Minibinder mutants against a Pam3 gp18 domain-containing protein

The target was the cyanophage baseplate Pam3 plug gp18 domain-containing protein from Hyphomicrobiales.

Target sequence: MSSYEIPIIDVPYQRLKTFLNGVDVALSLNWNDWLGRWSLDVEIDDETRVAGLRLVPGTDLVAGFNLGIGRLVLVDWAGRGGNPGRADLPSGTFRLISMA

Starting minibinder: QTLLEAFRSRDEKAFAELEAKGVRILSVVPDPDDPNYIDVELILFHPNDPNAPGTEVEFRIPKDTTMAQFKRFVLPALAEVFGFADALNNQ

The two are predicted to dock like this:
């Protein structure tokens, strides 16, 4: 079973294109300064299939959407607790992991 | 030297560290909606594994971002990410 970490750079908005469970996917990561949280949009075939998912650790973020992209899990890598702040994804304190 | 200046001048030495660590800049253009920003497209790749898939990333940063600032955005996270991914795949 292959697992991959999704690389996240230190910017408040980024759109990354990658290959998840055999599917070409675009993931958009957005930091909302007002709400103090990261959100995720998922595109397949240039169509937004899910928008505004809150990045919270511990569960498959796309469970129940039947997207065919495998599991996408945010891991509290440092054991810090809580939800990721603005710097917590670029720093690797929380890490976004793709699993089949 | 800004990222935009270095990219437009094809200053290969300015990008050598990035390439060695798995970052290749594909595009740097002014943002059509906000002249204070540039749009960057890059690919993140495994520099020691040509068969590993890369990840294309698009984002927007201030137009006057220097090469030093840009490297701070990208390099620390990438070194940890690729090392982590290799460890996961070898478990």
């Amino acid at each position: 079973m292959s697992s991959y970490e999704i690389p996240i750079i230190d910017v408040p908005y980024q759109r990354l294109k990658t290959f998840l469970n055999g599917v070409d996917v675009a993931l958009s990561l957005n930091w909302n300064d007002w709400l103090g949280r990261w959100s995720l949009d998922v595109e397949i075939d240039d169509e937004t299939r899910v928008a505004g998912l809150r990045l919270v650790p511990g569960t498959d973020l796309v469970a129940g959407f039947n997207l065919g992209i495998g599991r996408l899990v945010l891991v509290d890598w440092a054991g810090r607790g809580g939800n990721p702040g603005r710097a917590d994804l670029p720093s690797g304190t929380f890490r976004l992991i793709s699993m089949a | 030297q800004t990222l935009l200046e270095a990219f437009r001048s094809r200053d290969e030495k300015a990008f050598a560290e990035l390439e060695a660590k798995g970052v290749r800049i594909l595009s740097v253009v002014p943002d059509p909606d906000d002249p204070n920003y540039i749009d960057v497209e890059l690919i993140l790749f495994h520099p020691n594994d040509p068969n590993a898939p890369g990840t294309e990333v698009e984002f927007r940063i201030p137009k006057d971002t220097t090469m030093a600032q840009f490297k701070r955005f990208v390099l620390p996270a990438l070194a940890e990410v690729f090392g982590f991914a290799d460890a996961l795949n070898n478990q």

All complexes were computer models, and the binding outcomes drawn from them were predicted, not measured.

Mutating the starting binder's phenylalanine 59 to tyrosine, in its third strand, was predicted to destabilize the complex. Phe59 had rested against the target's Ile9, Val11 and Gln14, whereas the mutant could not be placed reliably. The added hydroxyl may have been hard to accommodate there. The starting binder remained the template, the best design so far and the basis for the next mutant.

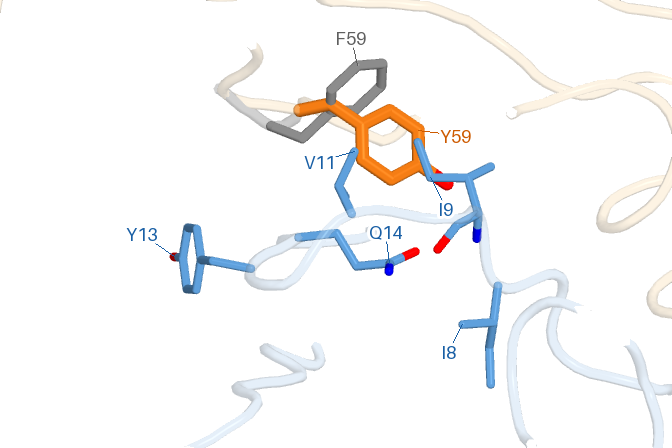
Phenylalanine 59 to tyrosine, overlaid on the earlier pose, with the old side chain gray, the new one orange and target Ile9, Val11 and Gln14 blue. Here and below, any dashes link polar atoms that lie close in one sampled model; the text goes by what most predictions agree on, which may be fewer bonds.

Changing phenylalanine 59 to serine was computed to be favorable. The small side chain gave up the ring's packing but formed a hydrogen bond to the backbone of target Tyr13, and binder Phe73 gained contact with target Val11. These gains may have outweighed both that loss and a new approach of binder Glu80 to the similarly charged target Glu5. This mutant became the template.

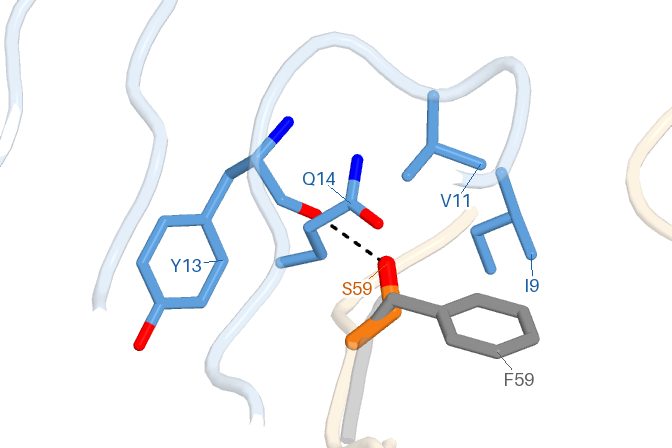
Phenylalanine 59 to serine, with target Ile9, Val11, Tyr13 and Gln14.

Shortening the neighboring glutamate 58 to aspartate was disfavored by the calculation. Both residues made a backbone hydrogen bond and a salt bridge with target Arg15, so the contacts did not explain the difference. Glu58, which may simply have reached its partner more comfortably, was kept.

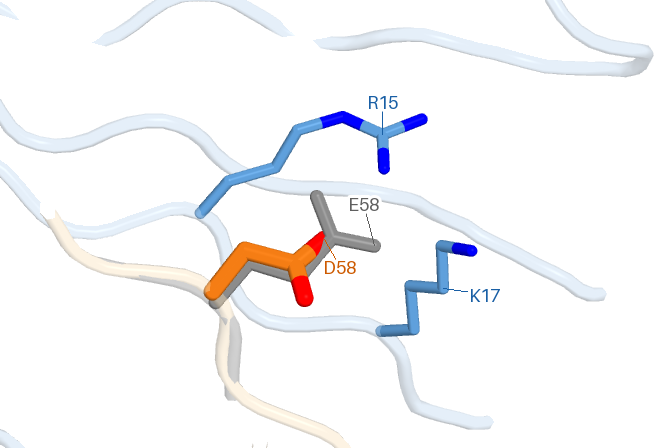
Glutamate 58 to aspartate, with target Arg15 and Lys17.

In the binder's fourth helix, leucine 88 to serine was predicted to be neutral. The leucine had touched target Ser3, while the serine found no lasting partner. Elsewhere, binder Ala77 gained contact with target Ile9. The template was unchanged.

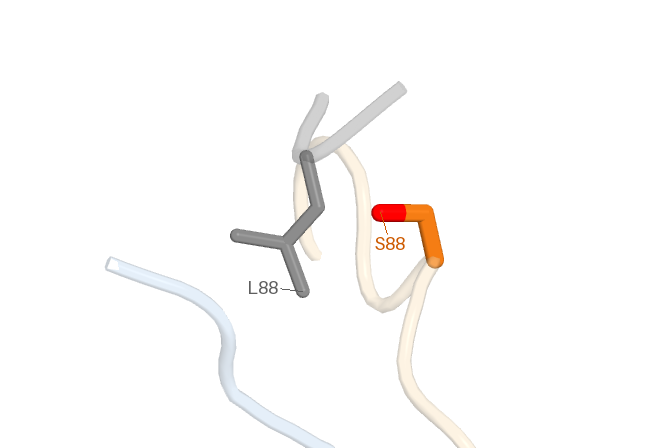
Leucine 88 to serine, with the old binder overlaid on the new pose.

A double mutant, phenylalanine 73 to isoleucine in the third helix and phenylalanine 84 to histidine in the following loop, was predicted to stabilize the complex. Ile73 kept the backbone hydrogen bond to target Asp10 and extended its packing from Val11 to Ile9 and Asp10. His84 traded the phenylalanine's contacts with target Glu5, Trp77 and Ile97 for packing and a hydrogen bond with Arg95. Binder Val57 and Ala77 also settled against target Ile9. Better burial of that hydrophobic residue may have helped, but neither mutation could be credited alone. Both entered the template.

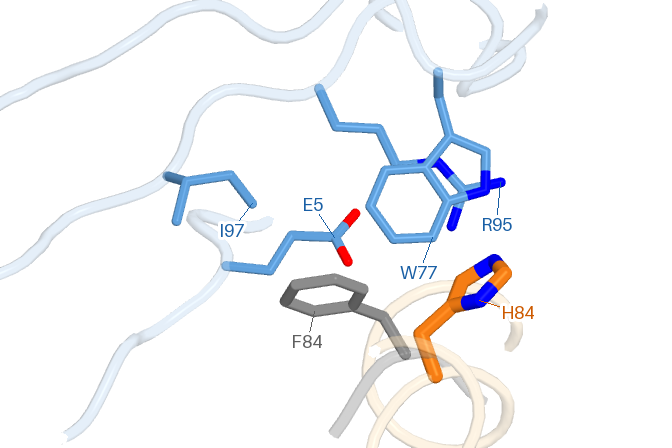
Phenylalanine 84 to histidine, with target Glu5, Trp77, Arg95 and Ile97.

Isoleucine 61 to tyrosine, in the third strand, was computed to be unfavorable. The tyrosine lay against target Val11, which the isoleucine had only grazed, but binder Ile73 lost its own contact with that valine. The ring may have displaced useful packing, and it was not retained.

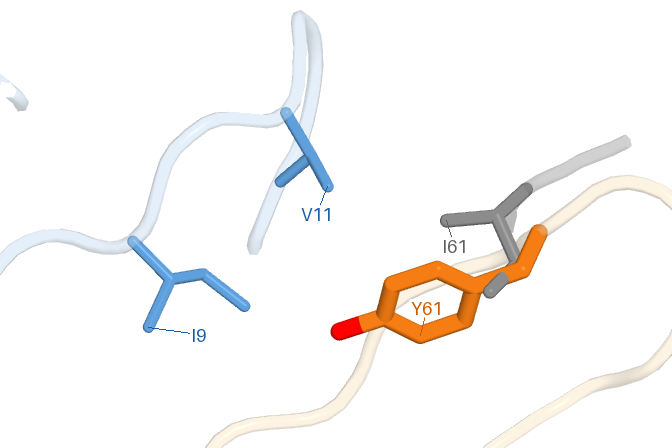
Isoleucine 61 to tyrosine, with target Ile9 and Val11.

Mutating leucine 88 to aspartate left the predicted stability about the same. Leu88 lay against target Trp77 in this template, while the aspartate made no persistent contact, and binder His84 stopped packing against target Arg95. As with serine, the result suggested that the leucine contributed little. The template stayed as it was.

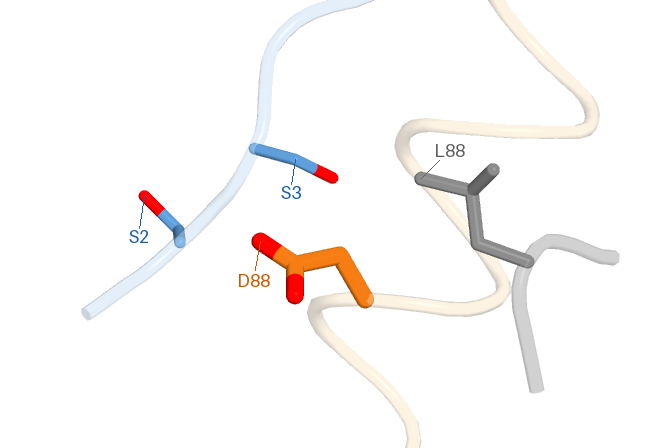
Leucine 88 to aspartate, with the old binder overlaid on the new pose near target Ser2 and Ser3.

Alanine 20 to serine, in the second helix, was computed to be neutral. Neither residue engaged the target steadily, and although binder His84 again lost its packing against target Arg95, this had no evident cost. The mutation was not carried forward.

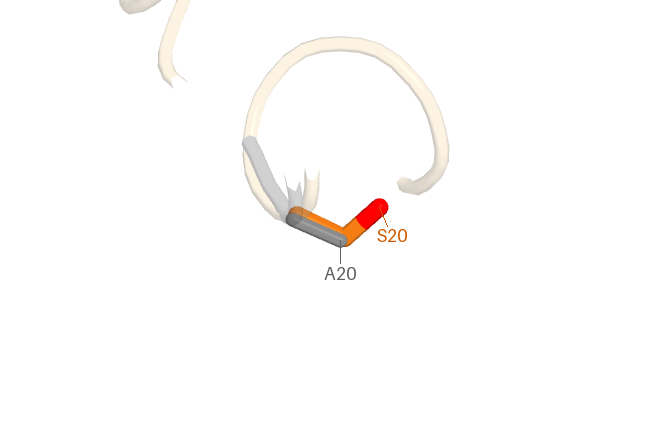
Alanine 20 to serine, with no target residue close enough to show.

Combining valine 57 to glutamine with isoleucine 73 to histidine was predicted to destabilize the complex severely. From the third strand and third helix, the original residues had both covered target Ile9, and Ile73 had also contacted Asp10 and Val11. No dependable binding pose emerged for the mutant. Polar side chains probably suited this hydrophobic patch poorly, though their separate effects were unknown. Both were dropped.

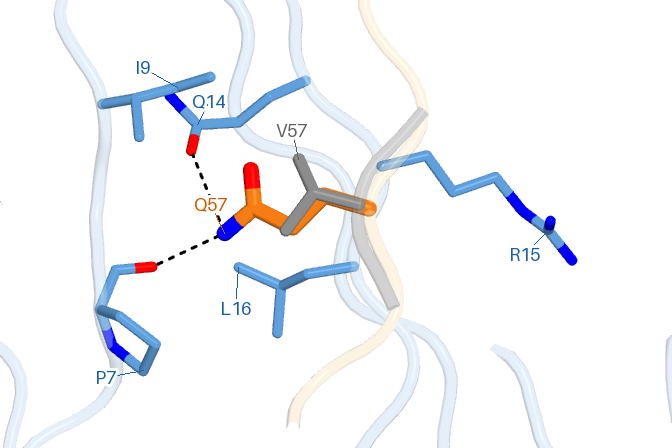
Valine 57 to glutamine, with target Pro7, Ile9 and Leu16.

In the third helix, alanine 77 to leucine was disfavored by the calculation. The alanine had fitted against target Pro7 and Ile9, whereas the leucine reached Ile8 and Pro90, and binder Ile73 lost contact with target Val11. The larger side chain may have kept the helix from seating closely. The template kept Ala77.

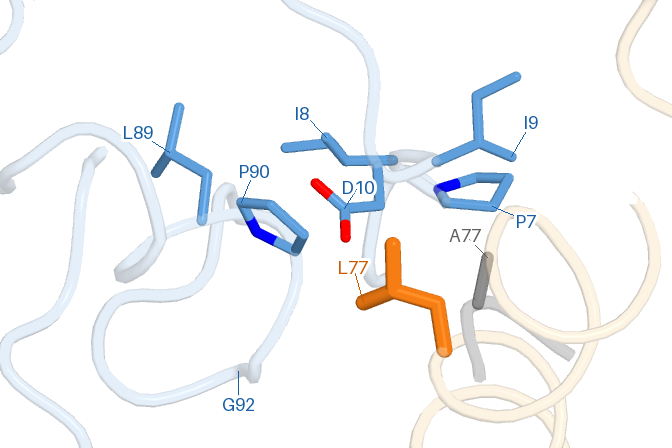
Alanine 77 to leucine, with target Pro7, Ile8, Ile9 and Pro90.

Phenylalanine 82 to arginine, in the loop after that helix, was favored by the calculation. The phenylalanine had made no lasting contact with the target. The arginine formed a salt bridge with target Glu5 and hydrogen bonds to the backbone of Leu89 and Pro90, while binder Glu80 no longer sat close to Glu5. These changes apparently outweighed the arginine's proximity to the positive target Arg95 and the loss of binder His84's packing there. Arg82 joined the template.

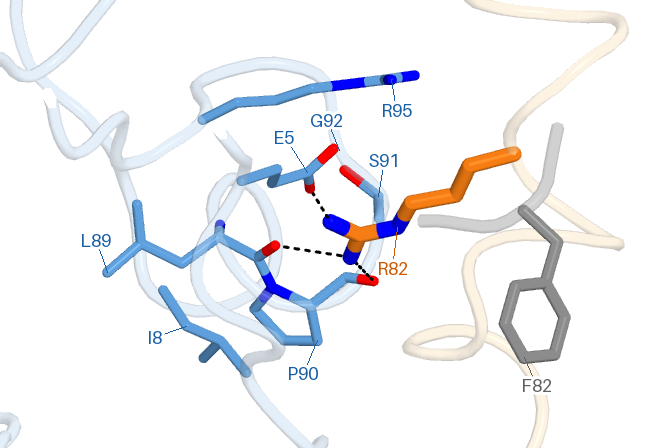
Phenylalanine 82 to arginine, with the old binder overlaid on the new pose near target Glu5, Leu89, Pro90 and Arg95.

Changing serine 59 to valine was predicted to destabilize the complex. The valine touched target Ile9 and Gln14 but lacked the hydrogen bond to Tyr13. Binder Val57 also lost contact with target Ile9, as did binder Ile73 with target Val11. The branched side chain may have disturbed its neighbors' packing, and the template was left unchanged.

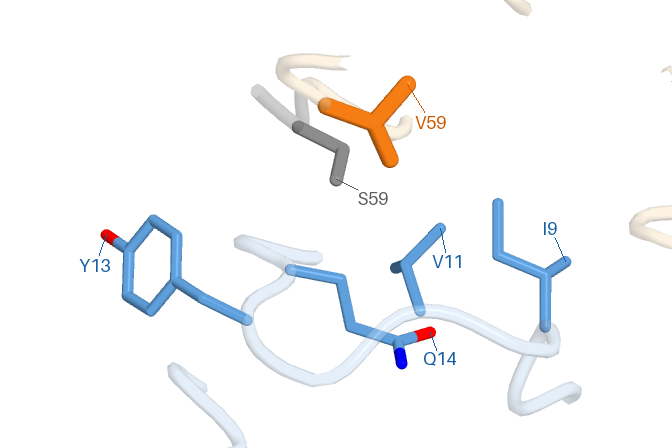
Serine 59 to valine, with target Ile9, Val11, Tyr13 and Gln14.

Alanine 77 to leucine, now on the template carrying Arg82, was computed to be unfavorable. The leucine met target Ile9 and Pro90 in place of Pro7 and Ile9, and the binder shifted on the target. This again suggested limited room, and the mutation was set aside.

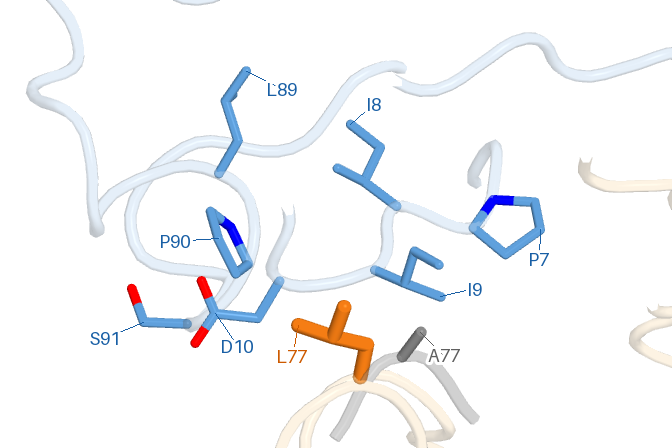
Alanine 77 to leucine, with target Pro7, Ile9, Pro90 and Ser91.

Mutating alanine 77 to phenylalanine was disfavored by the calculation. The ring kept the alanine's contact with target Pro7 but lost the one with Ile9. Together with the leucine mutants, this implied that small size mattered more here than added hydrophobic surface. Ala77 stayed.

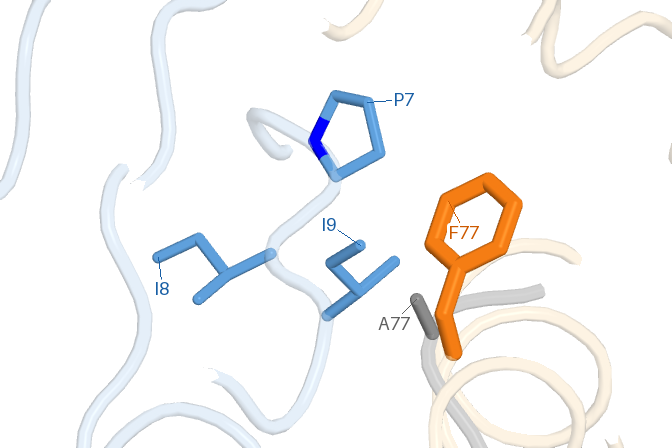
Alanine 77 to phenylalanine, with target Pro7, Ile8 and Ile9.

Valine 81 to glycine, in the loop beside binder Arg82, was predicted to stabilize the complex. The valine had no steady partner in this template, and the glycine only brushed target Arg95, but binder Gly83 gained a backbone hydrogen bond to target Glu5. Glycine's conformational freedom may have let the loop fit more closely. Although binder Ile73 lost contact with target Val11, this mutant became the template.

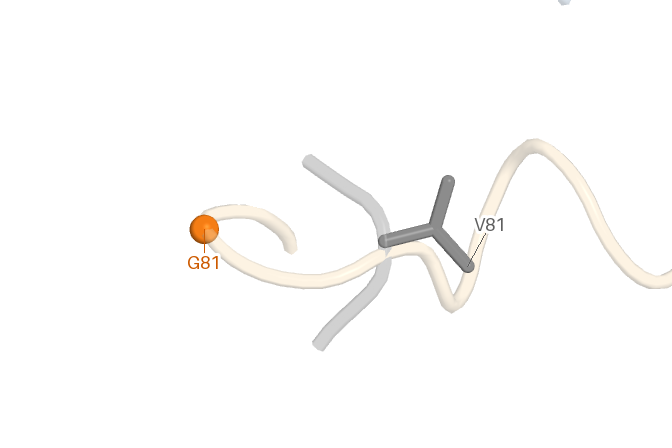
Valine 81 to glycine, with the old binder overlaid on the new pose.

Glutamate 56 to leucine in the third strand, paired with alanine 85 to methionine in the loop, was computed to be neutral. Leu56 kept the backbone hydrogen bond with target Lys17 and added packing against it. Ala85 had only skimmed target Ser2, Ser3 and Tyr4, whereas Met85 made a backbone hydrogen bond with Ser3 and lay against Ser3, Trp77 and Ile97. The extra contacts brought no net predicted benefit, and neither mutation was kept.

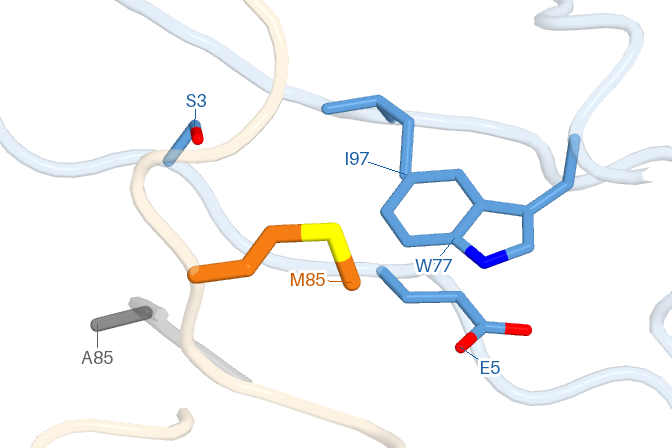
Alanine 85 to methionine, with the old binder overlaid on the new pose near target Ser3, Trp77 and Ile97.

Arginine 82 to leucine together with alanine 85 to phenylalanine was strongly disfavored by the calculation. Leu82 still touched target Glu5 but lost the salt bridge and the hydrogen bond to Pro90, while Phe85 covered target Glu5, Trp77 and Ile97. Binder Gly83 lost its hydrogen bond to Glu5, and binder Ala77 moved from target Pro7 to Ile9. Surrounding a carboxylate with nonpolar groups was a plausible cause, though neither mutation was tested alone. The template was retained.

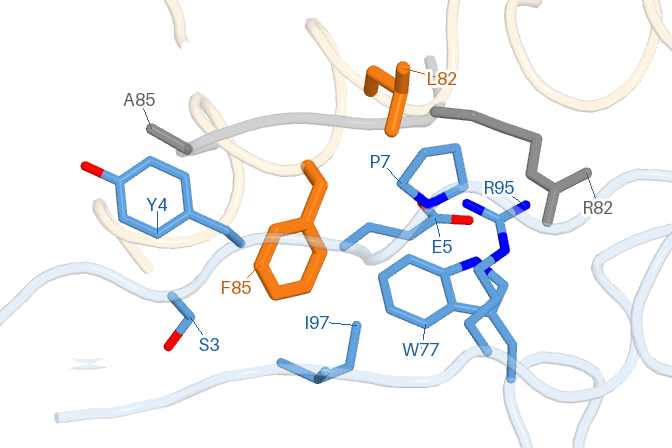
Arginine 82 to leucine and alanine 85 to phenylalanine, with target Glu5, Trp77, Arg95 and Ile97.

Changing serine 59 to phenylalanine, the starting residue, was computed to be favorable. The serine had touched target Gln14 and hydrogen bonded to the backbone of Tyr13, whereas the ring spanned Ile9, Val11 and Gln14. These were its original partners, so the contacts did not explain why the earlier preference reversed. The intervening mutations, perhaps Ile73 on the same patch, may have changed how well the ring fitted. Phe59 was kept.

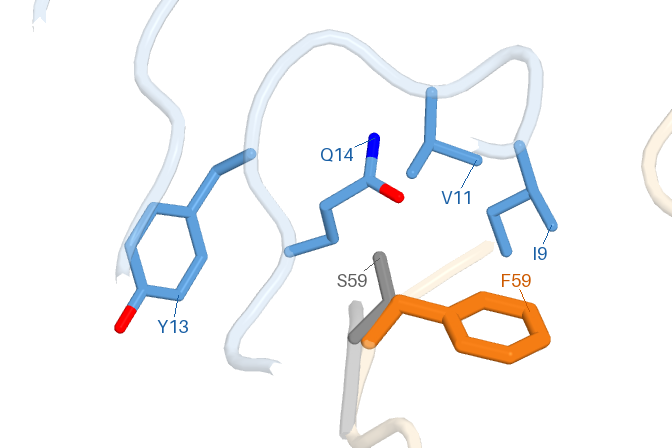
Serine 59 to phenylalanine, with target Ile9, Val11, Tyr13 and Gln14.

This mutant was the best design overall, with a confidently modeled interface and a complex predicted to be far more stable than the starting one. It differed from the start by Ile73, Gly81, Arg82 and His84.

Final sequence: QTLLEAFRSRDEKAFAELEAKGVRILSVVPDPDDPNYIDVELILFHPNDPNAPGTEVEFRIPKDTTMAQFKRIVLPALAEGRGHADALNNQ

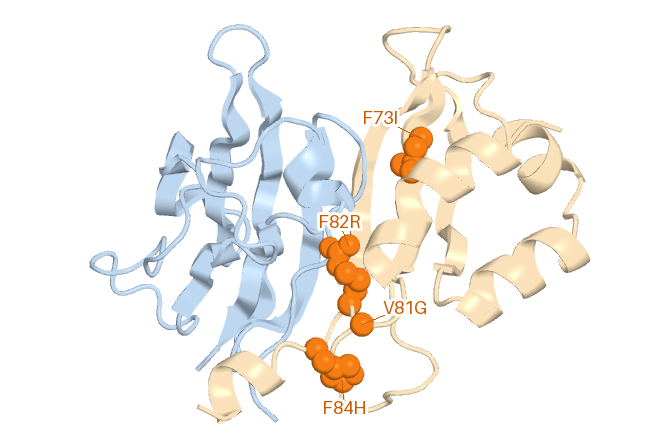
The final complex, with the target pale blue, the binder pale orange and side chains that differ from the start as orange spheres.

Overall, the predictions favored a binder that paired its third strand with the target's Arg15 and Lys17 through the backbone of positions 58 and 56, with glutamate preferred to aspartate at 58. Beside this pairing, binder Leu44, Thr55, Val57, Phe59, Ile73, Val74 and Ala77 covered the hydrophobic surface formed by target Pro7, Ile9, Val11 and Leu16. Nonpolar residues at 57 and 73 and a small one at 77 suited that surface. Position 59 depended on its surroundings, with serine preferred in the starting binder and phenylalanine in the final one. Near target Glu5, the models favored a flexible loop offering polar partners, with glycine at 81 and arginine at 82.

The calculations disfavored bulk at 77, tyrosine at 59 or 61, valine at 59, polar residues at 57 and 73 together, and the nonpolar pair of Leu82 and Phe85. The substitutions tried at 20 and 88 made little predicted difference.